# Side-chain swaps in a nanobody designed against a MarR-type domain

The target was an HTH marR-type domain-containing protein from Halobacteria.

Target sequence: MGSPGRKKDVSDMEILRAIQTIPGPAFLTSELADRIGLSRQGTSRRLHDLEEEGLLATKKAGGRRLWWLTYDGERRLAEDSS

Starting nanobody, numbered sequentially like the target: EVQLVESGGGLVQAGGSLRLSCAASGSISSILAMGWYRQAPGKQRVVVASIISDGSTIYSNSVKGRFTISRDNAKNTVYLQMNSLKPEDTAVYYCWLLDEGSTHYWGQGTQVTVSS

All structures and binding outcomes reported here were computed, and none was measured.

## Candidate 1

The first candidate carried the binder swaps I52→Y, D54→E and W96→Y. In CDR2, I52 had rested on target L66 and D54 had formed a salt bridge with target K59. In CDR3, W96 had covered the target's G24–A26 loop segment. The candidate came out behind in the prediction, so the starting design remained the parent. No reliable pose emerged, although a bulky tyrosine at 52 may have crowded the target strand.

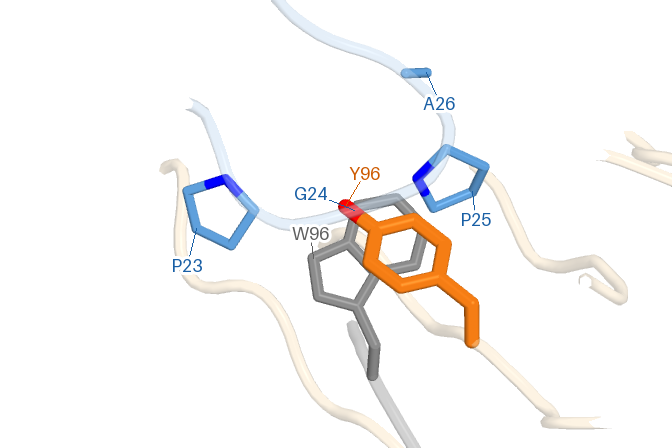
W96→Y beside target P23–A26, with the old side chain gray, the new one orange and target residues blue. Only one of the repeated predictions is pictured each time, with dashes for its possible hydrogen bonds; the description keeps to bonds found in a majority of the models.

## Candidate 2

I52→T shortened the side chain touching target L66, while D99→K and G101→S altered CDR3 positions with no lasting target contact. Predicted binding was essentially unchanged, and the parent was kept. Neither T52 nor K99 engaged the target steadily, and S101 only grazed target R64. The isoleucine's hydrophobic contact therefore appeared dispensable.

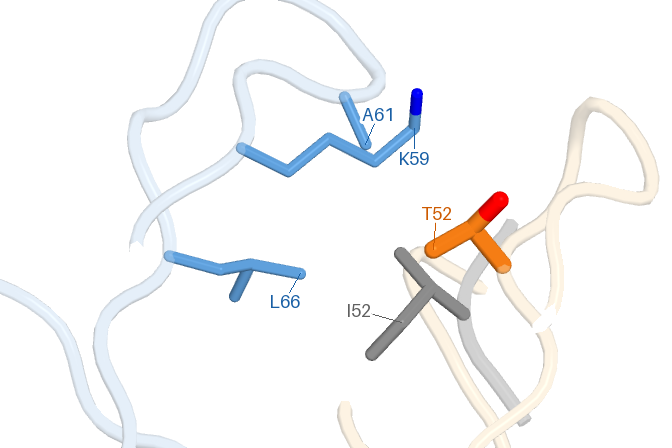
I52→T near target K59, A61 and L66.

## Candidate 3

I52→T, D54→E and I58→V changed the CDR2 residues that met target L66, K59 and W68, respectively. This combination outperformed the parent in silico and replaced it. T52 and E54 both settled against target A61, the salt bridge disappeared, and V58 stayed on target W68. CDR2 may have fitted better toward the end of the target strand. Since I52→T had brought no gain in candidate 2, the other swaps probably contributed.

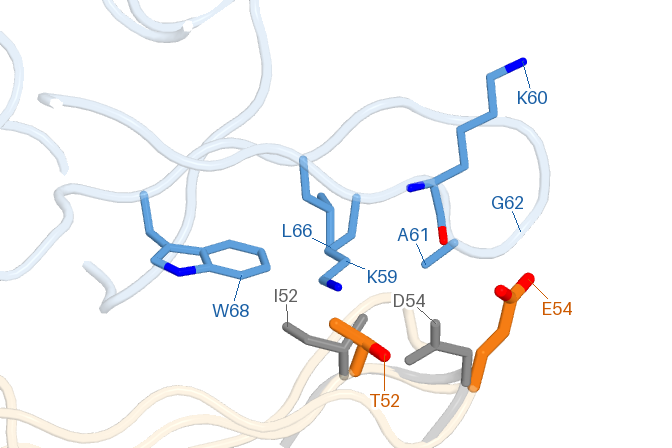
I52→T and D54→E with target K59–G62, L66 and W68.

## Candidate 4

A33→S in CDR1 and S50→R in CDR2 replaced small residues that brushed target L66 and P25, respectively. V58→T added a hydroxyl against target W68. The swaps were predicted to weaken binding and were dropped. The complex could not be modelled with confidence. All three put polar groups near nonpolar surfaces, a plausible cost.

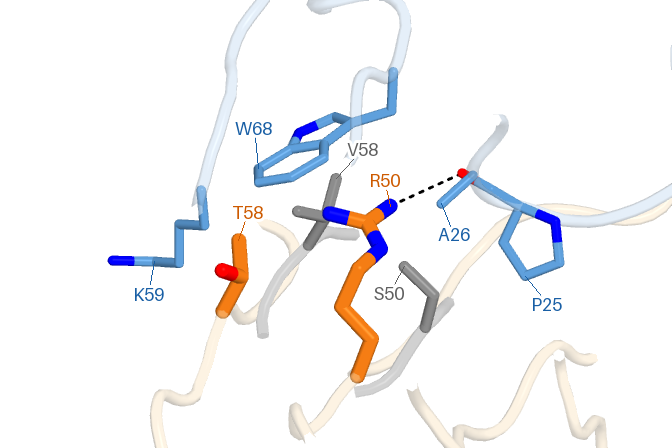
S50→R and V58→T with target P25, A26, K59 and W68.

## Candidate 5

This candidate combined L32→P, E100→G and S102→F. L32 in CDR1 had leaned on target L28 and R64, and E100 had made a backbone hydrogen bond to R64. S102 had lightly touched target L28, S30, E31 and R64. The candidate fell far behind in the prediction and was discarded. Its placement was uncertain, but proline and glycine could have disturbed the shapes of CDR1 and CDR3.

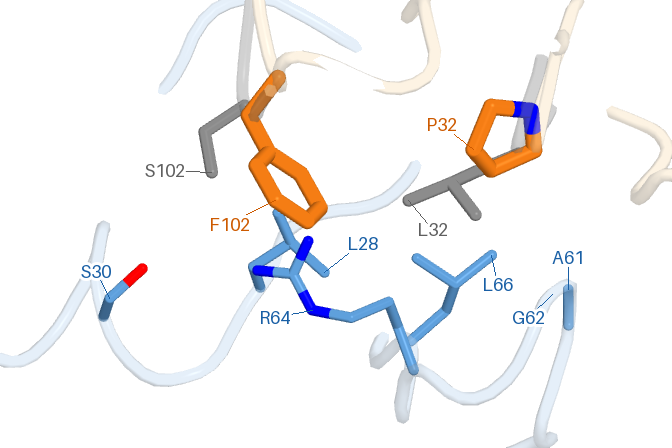
S102→F and L32→P laid onto the parent's pose, near target L28, S30, R64 and L66.

## Candidate 6

L32→F enlarged the residue against target L28 and R64, S50→D placed a charge near target P25, and V58→L lengthened the contact with target W68. Together they were predicted to destabilize the complex severely, and the parent stood. No dependable pose was obtained. Crowding or a partly buried carboxylate could have been responsible.

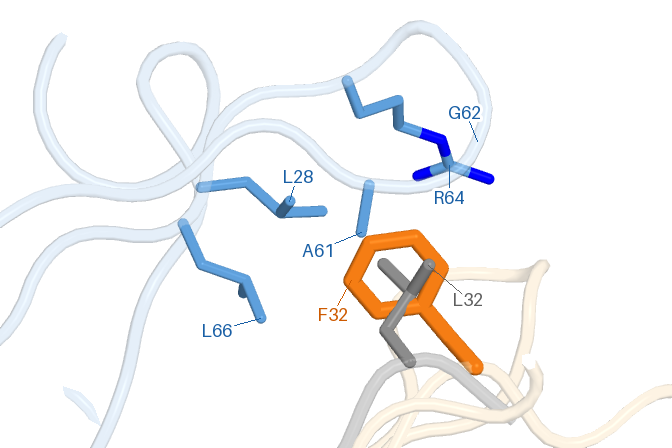
L32→F near target L28, A61, R64 and L66.

## Candidate 7

The swaps were A33→V, W96→F and S102→A. A33 had only skimmed target L66, W96 had spanned target G24–A26, and S102 had lain loosely near target L28, S30, E31 and R64. The candidate came out ahead in the prediction and became the parent.

V33 now packed against target L66, F96 centered on target P25, and A102 remained peripheral. Binder V47, L98 and H104 gained contact with target W68, A26 and G24, respectively, although H104 lost its hydrogen bond to the target P23 backbone. Valine may have filled a gap while the smaller ring let neighboring residues approach.

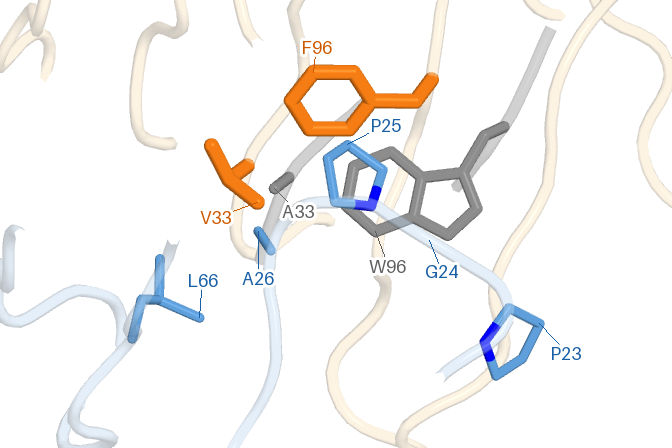
W96→F and A33→V with target P23–A26 and L66.

## Candidate 8

V33→A trimmed the contact with target L66. E54→D shortened a residue that, in this parent, hydrogen-bonded to the target G62 backbone, and A102→F enlarged one that grazed target L28 and E31. The candidate underperformed badly in silico and was set aside, with no trustworthy pose. F102 had also appeared in candidate 5, suggesting little room there, though neither candidate isolated it.

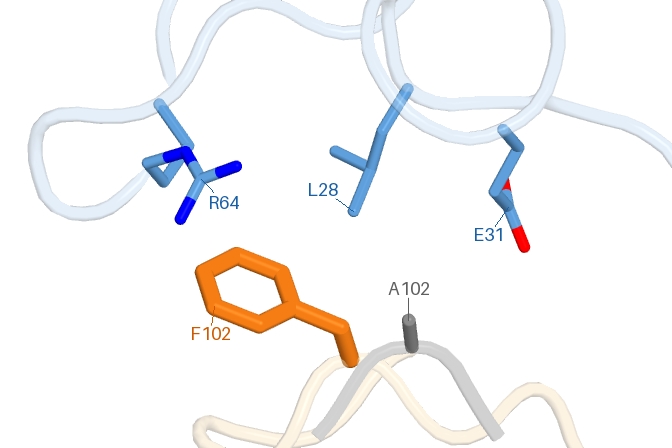
A102→F near target L28, E31 and R64.

## Candidate 9

E54→D, V58→I and F96→W restored starting residues at positions that engaged target G62, W68 and P25, respectively. Predicted binding weakened, and the parent was retained.

D54 merely brushed target K59 and K60, I58 stayed on target W68, and W96 covered target P25 and A26. Binder S56 gained a hydrogen bond to target K59, and H104 recovered its bond to the target P23 backbone. However, the packing that binder V47, L98 and H104 had gained in candidate 7 was lost, and it seemingly mattered more.

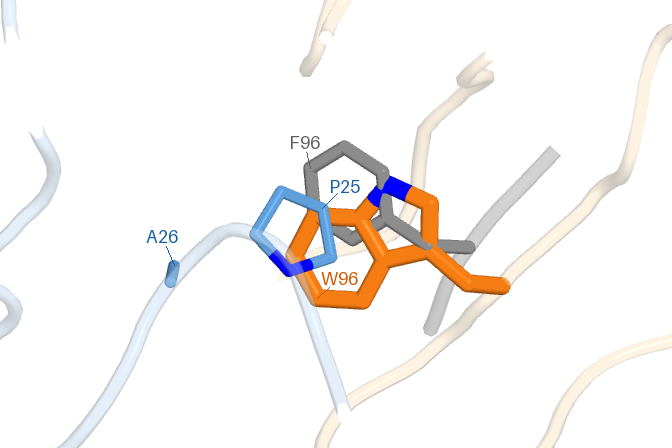
F96→W beside target P25 and A26.

## Candidate 10

T52→I, E54→D and V58→I returned CDR2 to its starting sequence, replacing residues that met target A61, the G62 backbone and W68. The candidate came out far behind in the prediction and was not kept.

I52 lay against target K59 and L66, D54 re-formed the salt bridge with K59, and I58 still touched target W68. Binder V47 lost target W68, and binder H104 lost target G24. The salt bridge apparently could not compensate, perhaps because the larger isoleucines held the surfaces apart.

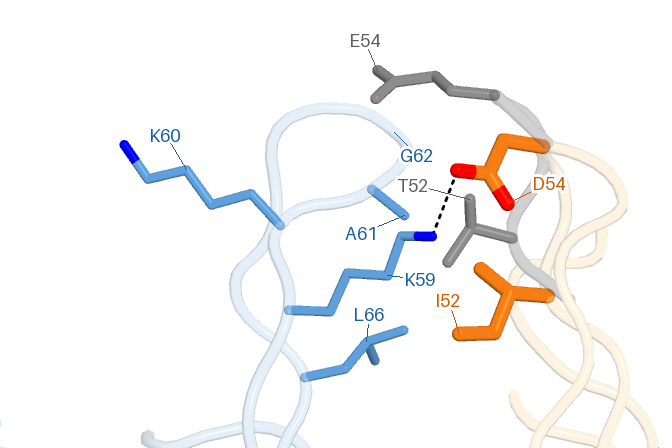
T52→I and E54→D with target K59–G62 and L66.

## Candidate 11

F96→W, L98→Y and H104→K all fell in CDR3. F96 had rested on target P25, and L98 on target A26 and F27. H104 had lain along target P23, G24 and E31, hydrogen-bonding to the last. A large predicted loss of binding left the parent in place. The pose was unresolved. Lysine could complement the glutamate's charge but lacks histidine's flat packing face, and the larger rings may have crowded the target loop.

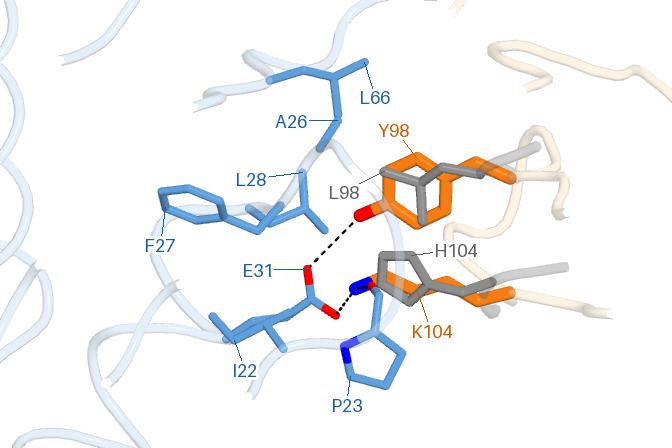
H104→K and L98→Y near target P23, A26, F27, L28 and E31.

## Candidate 12

L32→T and F96→N made the residues against target R64, L66 and P25 smaller and more polar. E54→L removed the carboxylate from the residue bonded to the target G62 backbone. The set was predicted to destabilize the complex greatly and was rejected. No credible pose remained, possibly because both nonpolar packing and a hydrogen bond had been sacrificed.

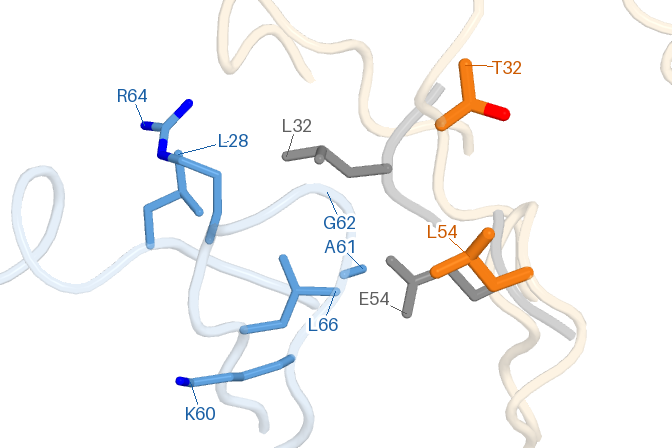
L32→T and E54→L laid onto the parent's pose, near target L28, G62, R64 and L66.

## Candidate 13

S53→I enlarged a CDR2 residue that skimmed target A61 and G62, and V58→P replaced the valine on target W68. T103→K changed a CDR3 position with no steady contact. These swaps were predicted to strengthen binding greatly, and the candidate became the parent.

I53 packed against target A61, and P58 touched both target K59 and W68. K103 stayed unengaged, while binder L98 lost target A26. Added nonpolar contact along the target strands, and perhaps a CDR2 stiffened by proline, could explain the gain, though no swap was tested alone.

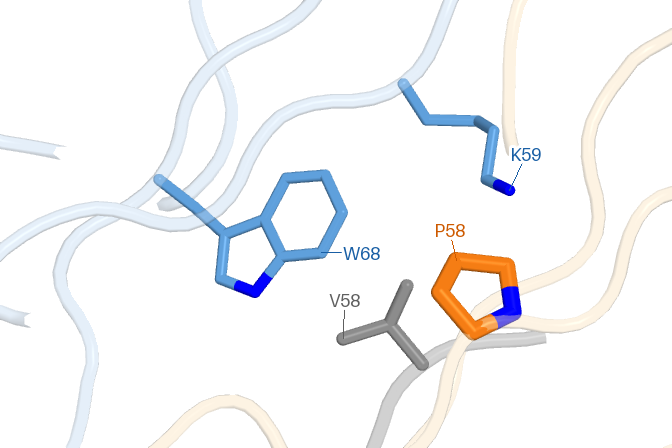
V58→P beside target K59 and W68.

## Candidate 14

L32→F and L98→V altered two leucines that now rested on target L28. E54→I replaced the glutamate that touched target A61 and bonded to the G62 backbone. In silico, the candidate underperformed by a wide margin and was dropped. Its binding mode was unclear, but isoleucine's side chain cannot hydrogen-bond, and the fit around target L28 may have suffered.

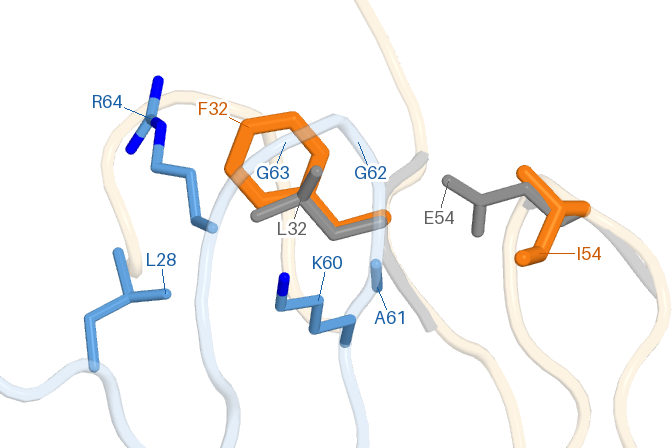
L32→F and E54→I laid onto the parent's pose, near target L28, A61, G62 and R64.

## Candidate 15

The next swaps were S56→W in CDR2, F96→I and A102→K. The old residues had touched target K59, P25 and, lightly, L28 and E31, respectively. The prediction put this candidate far behind, so the parent was unchanged. No convincing pose formed. Isoleucine removed the aromatic face from target P25, and lysine may have been repelled by nearby target R64.

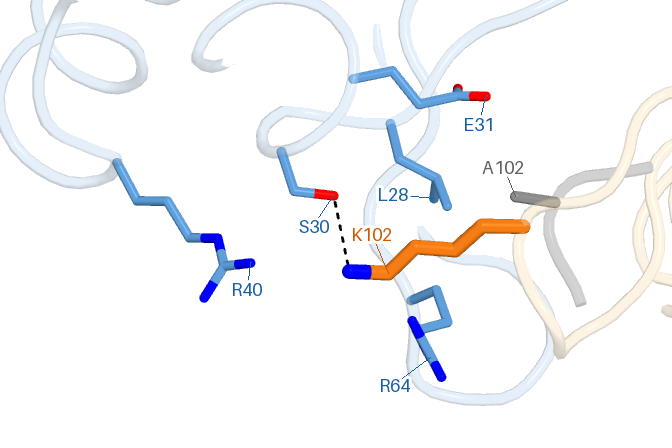
A102→K near target L28, S30, E31, R40 and R64.

## Candidate 16

P58→Q replaced the ring against target K59 and W68, and L98→E put a charge against target L28. E100→K reversed the charge of the residue with a backbone hydrogen bond to target R64. Binding was predicted to weaken sharply, and the swaps were abandoned. Without a reliable pose, lost hydrophobic packing and repulsion from the arginine remained possible explanations.

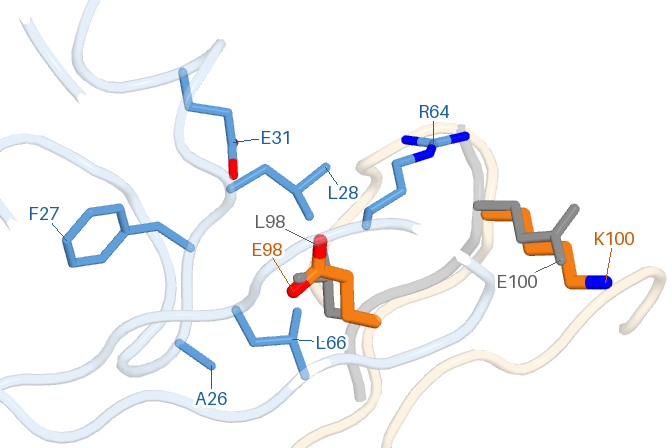
L98→E and E100→K laid onto the parent's pose, near target A26, L28, E31 and R64.

## Candidate 17

E54→V changed the residue at target A61 and G62, while S56→W and L98→Y introduced large rings at contacts with target K59 and L28. The candidate underperformed heavily in silico and was not adopted. It could not be placed confidently. W56 and Y98 had each featured in an earlier steep loss, consistent with limited space.

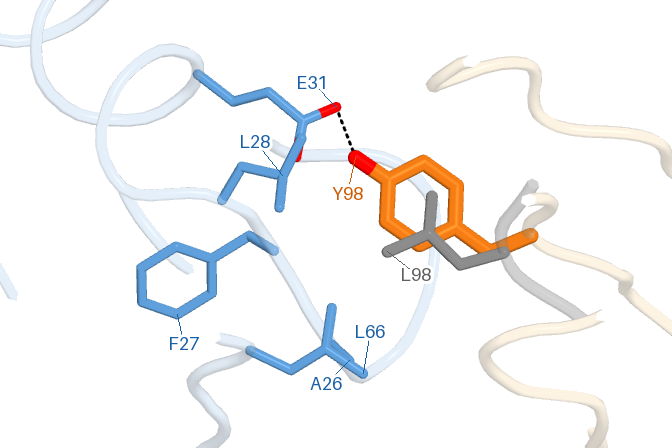
L98→Y near target A26, F27, L28, E31 and L66.

## Candidate 18

T52→I, S56→R and P58→V changed CDR2 residues that touched target A61, K59, and both K59 and W68, respectively. They were predicted to destabilize the complex substantially, and the parent was kept. The pose was again indeterminate. Arginine may have been repelled by target K59, while the other swaps undid parts of earlier gains.

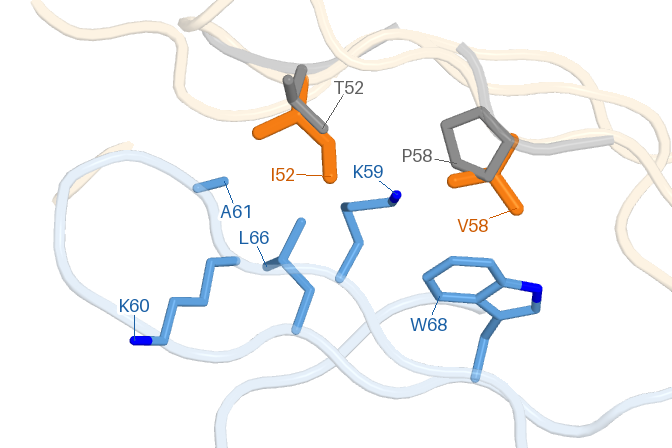
T52→I and P58→V laid onto the parent's pose, near target K59, A61, L66 and W68.

## The resulting design

Candidate 13 was best overall. It came out far ahead of the start in the prediction, had a confidently modelled interface, and carried A33→V, I52→T, S53→I, D54→E, I58→P, W96→F, S102→A and T103→K.

Final sequence: EVQLVESGGGLVQAGGSLRLSCAASGSISSILVMGWYRQAPGKQRVVVASITIEGSTPYSNSVKGRFTISRDNAKNTVYLQMNSLKPEDTAVYYCFLLDEGAKHYWGQGTQVTVSS

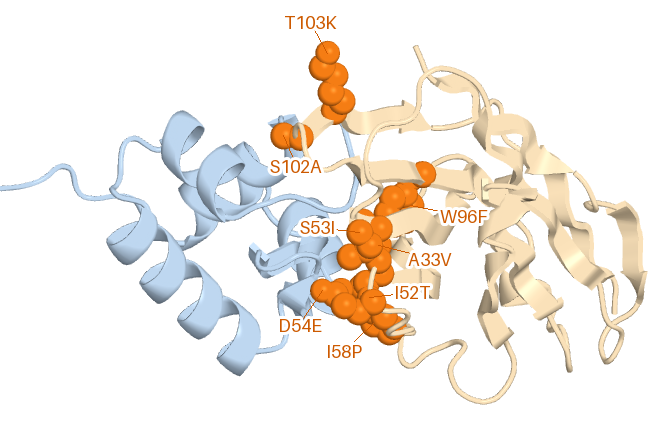
The whole final complex, with the target pale blue, the binder pale orange and side chains that differ from the start as orange spheres.

## What the predictions favored

Along the target strands, the predictions favored compact, largely nonpolar binder residues: V33 on target L66, T52 and I53 on target A61, and S56 and P58 on target K59, with P58 also meeting W68. Glutamate at 54, which reached the target G62 backbone, was preferred to aspartate even when the latter made a salt bridge.

At the target's P23–L28 loop, they favored phenylalanine at 96 on P25, leucines at 32 and 98 on L28, and H104, which also hydrogen-bonded to target E31. Binder E100 retained its backbone bond to target R64. Unchanged framework residues completed the surface: Y37, R45 and V47 on target P25, V47 on W68, W106 on P23, and Q44 and the salt-bridging R45 at E74.

Because swaps always came in groups, the cautions apply to combinations. The predictions disfavored those with bulky residues at binder 52, 56 or 102, charges at 50, hydrophobic residues at 54, nonaromatic residues at 96, or replacements for L32, L98, E100 or H104.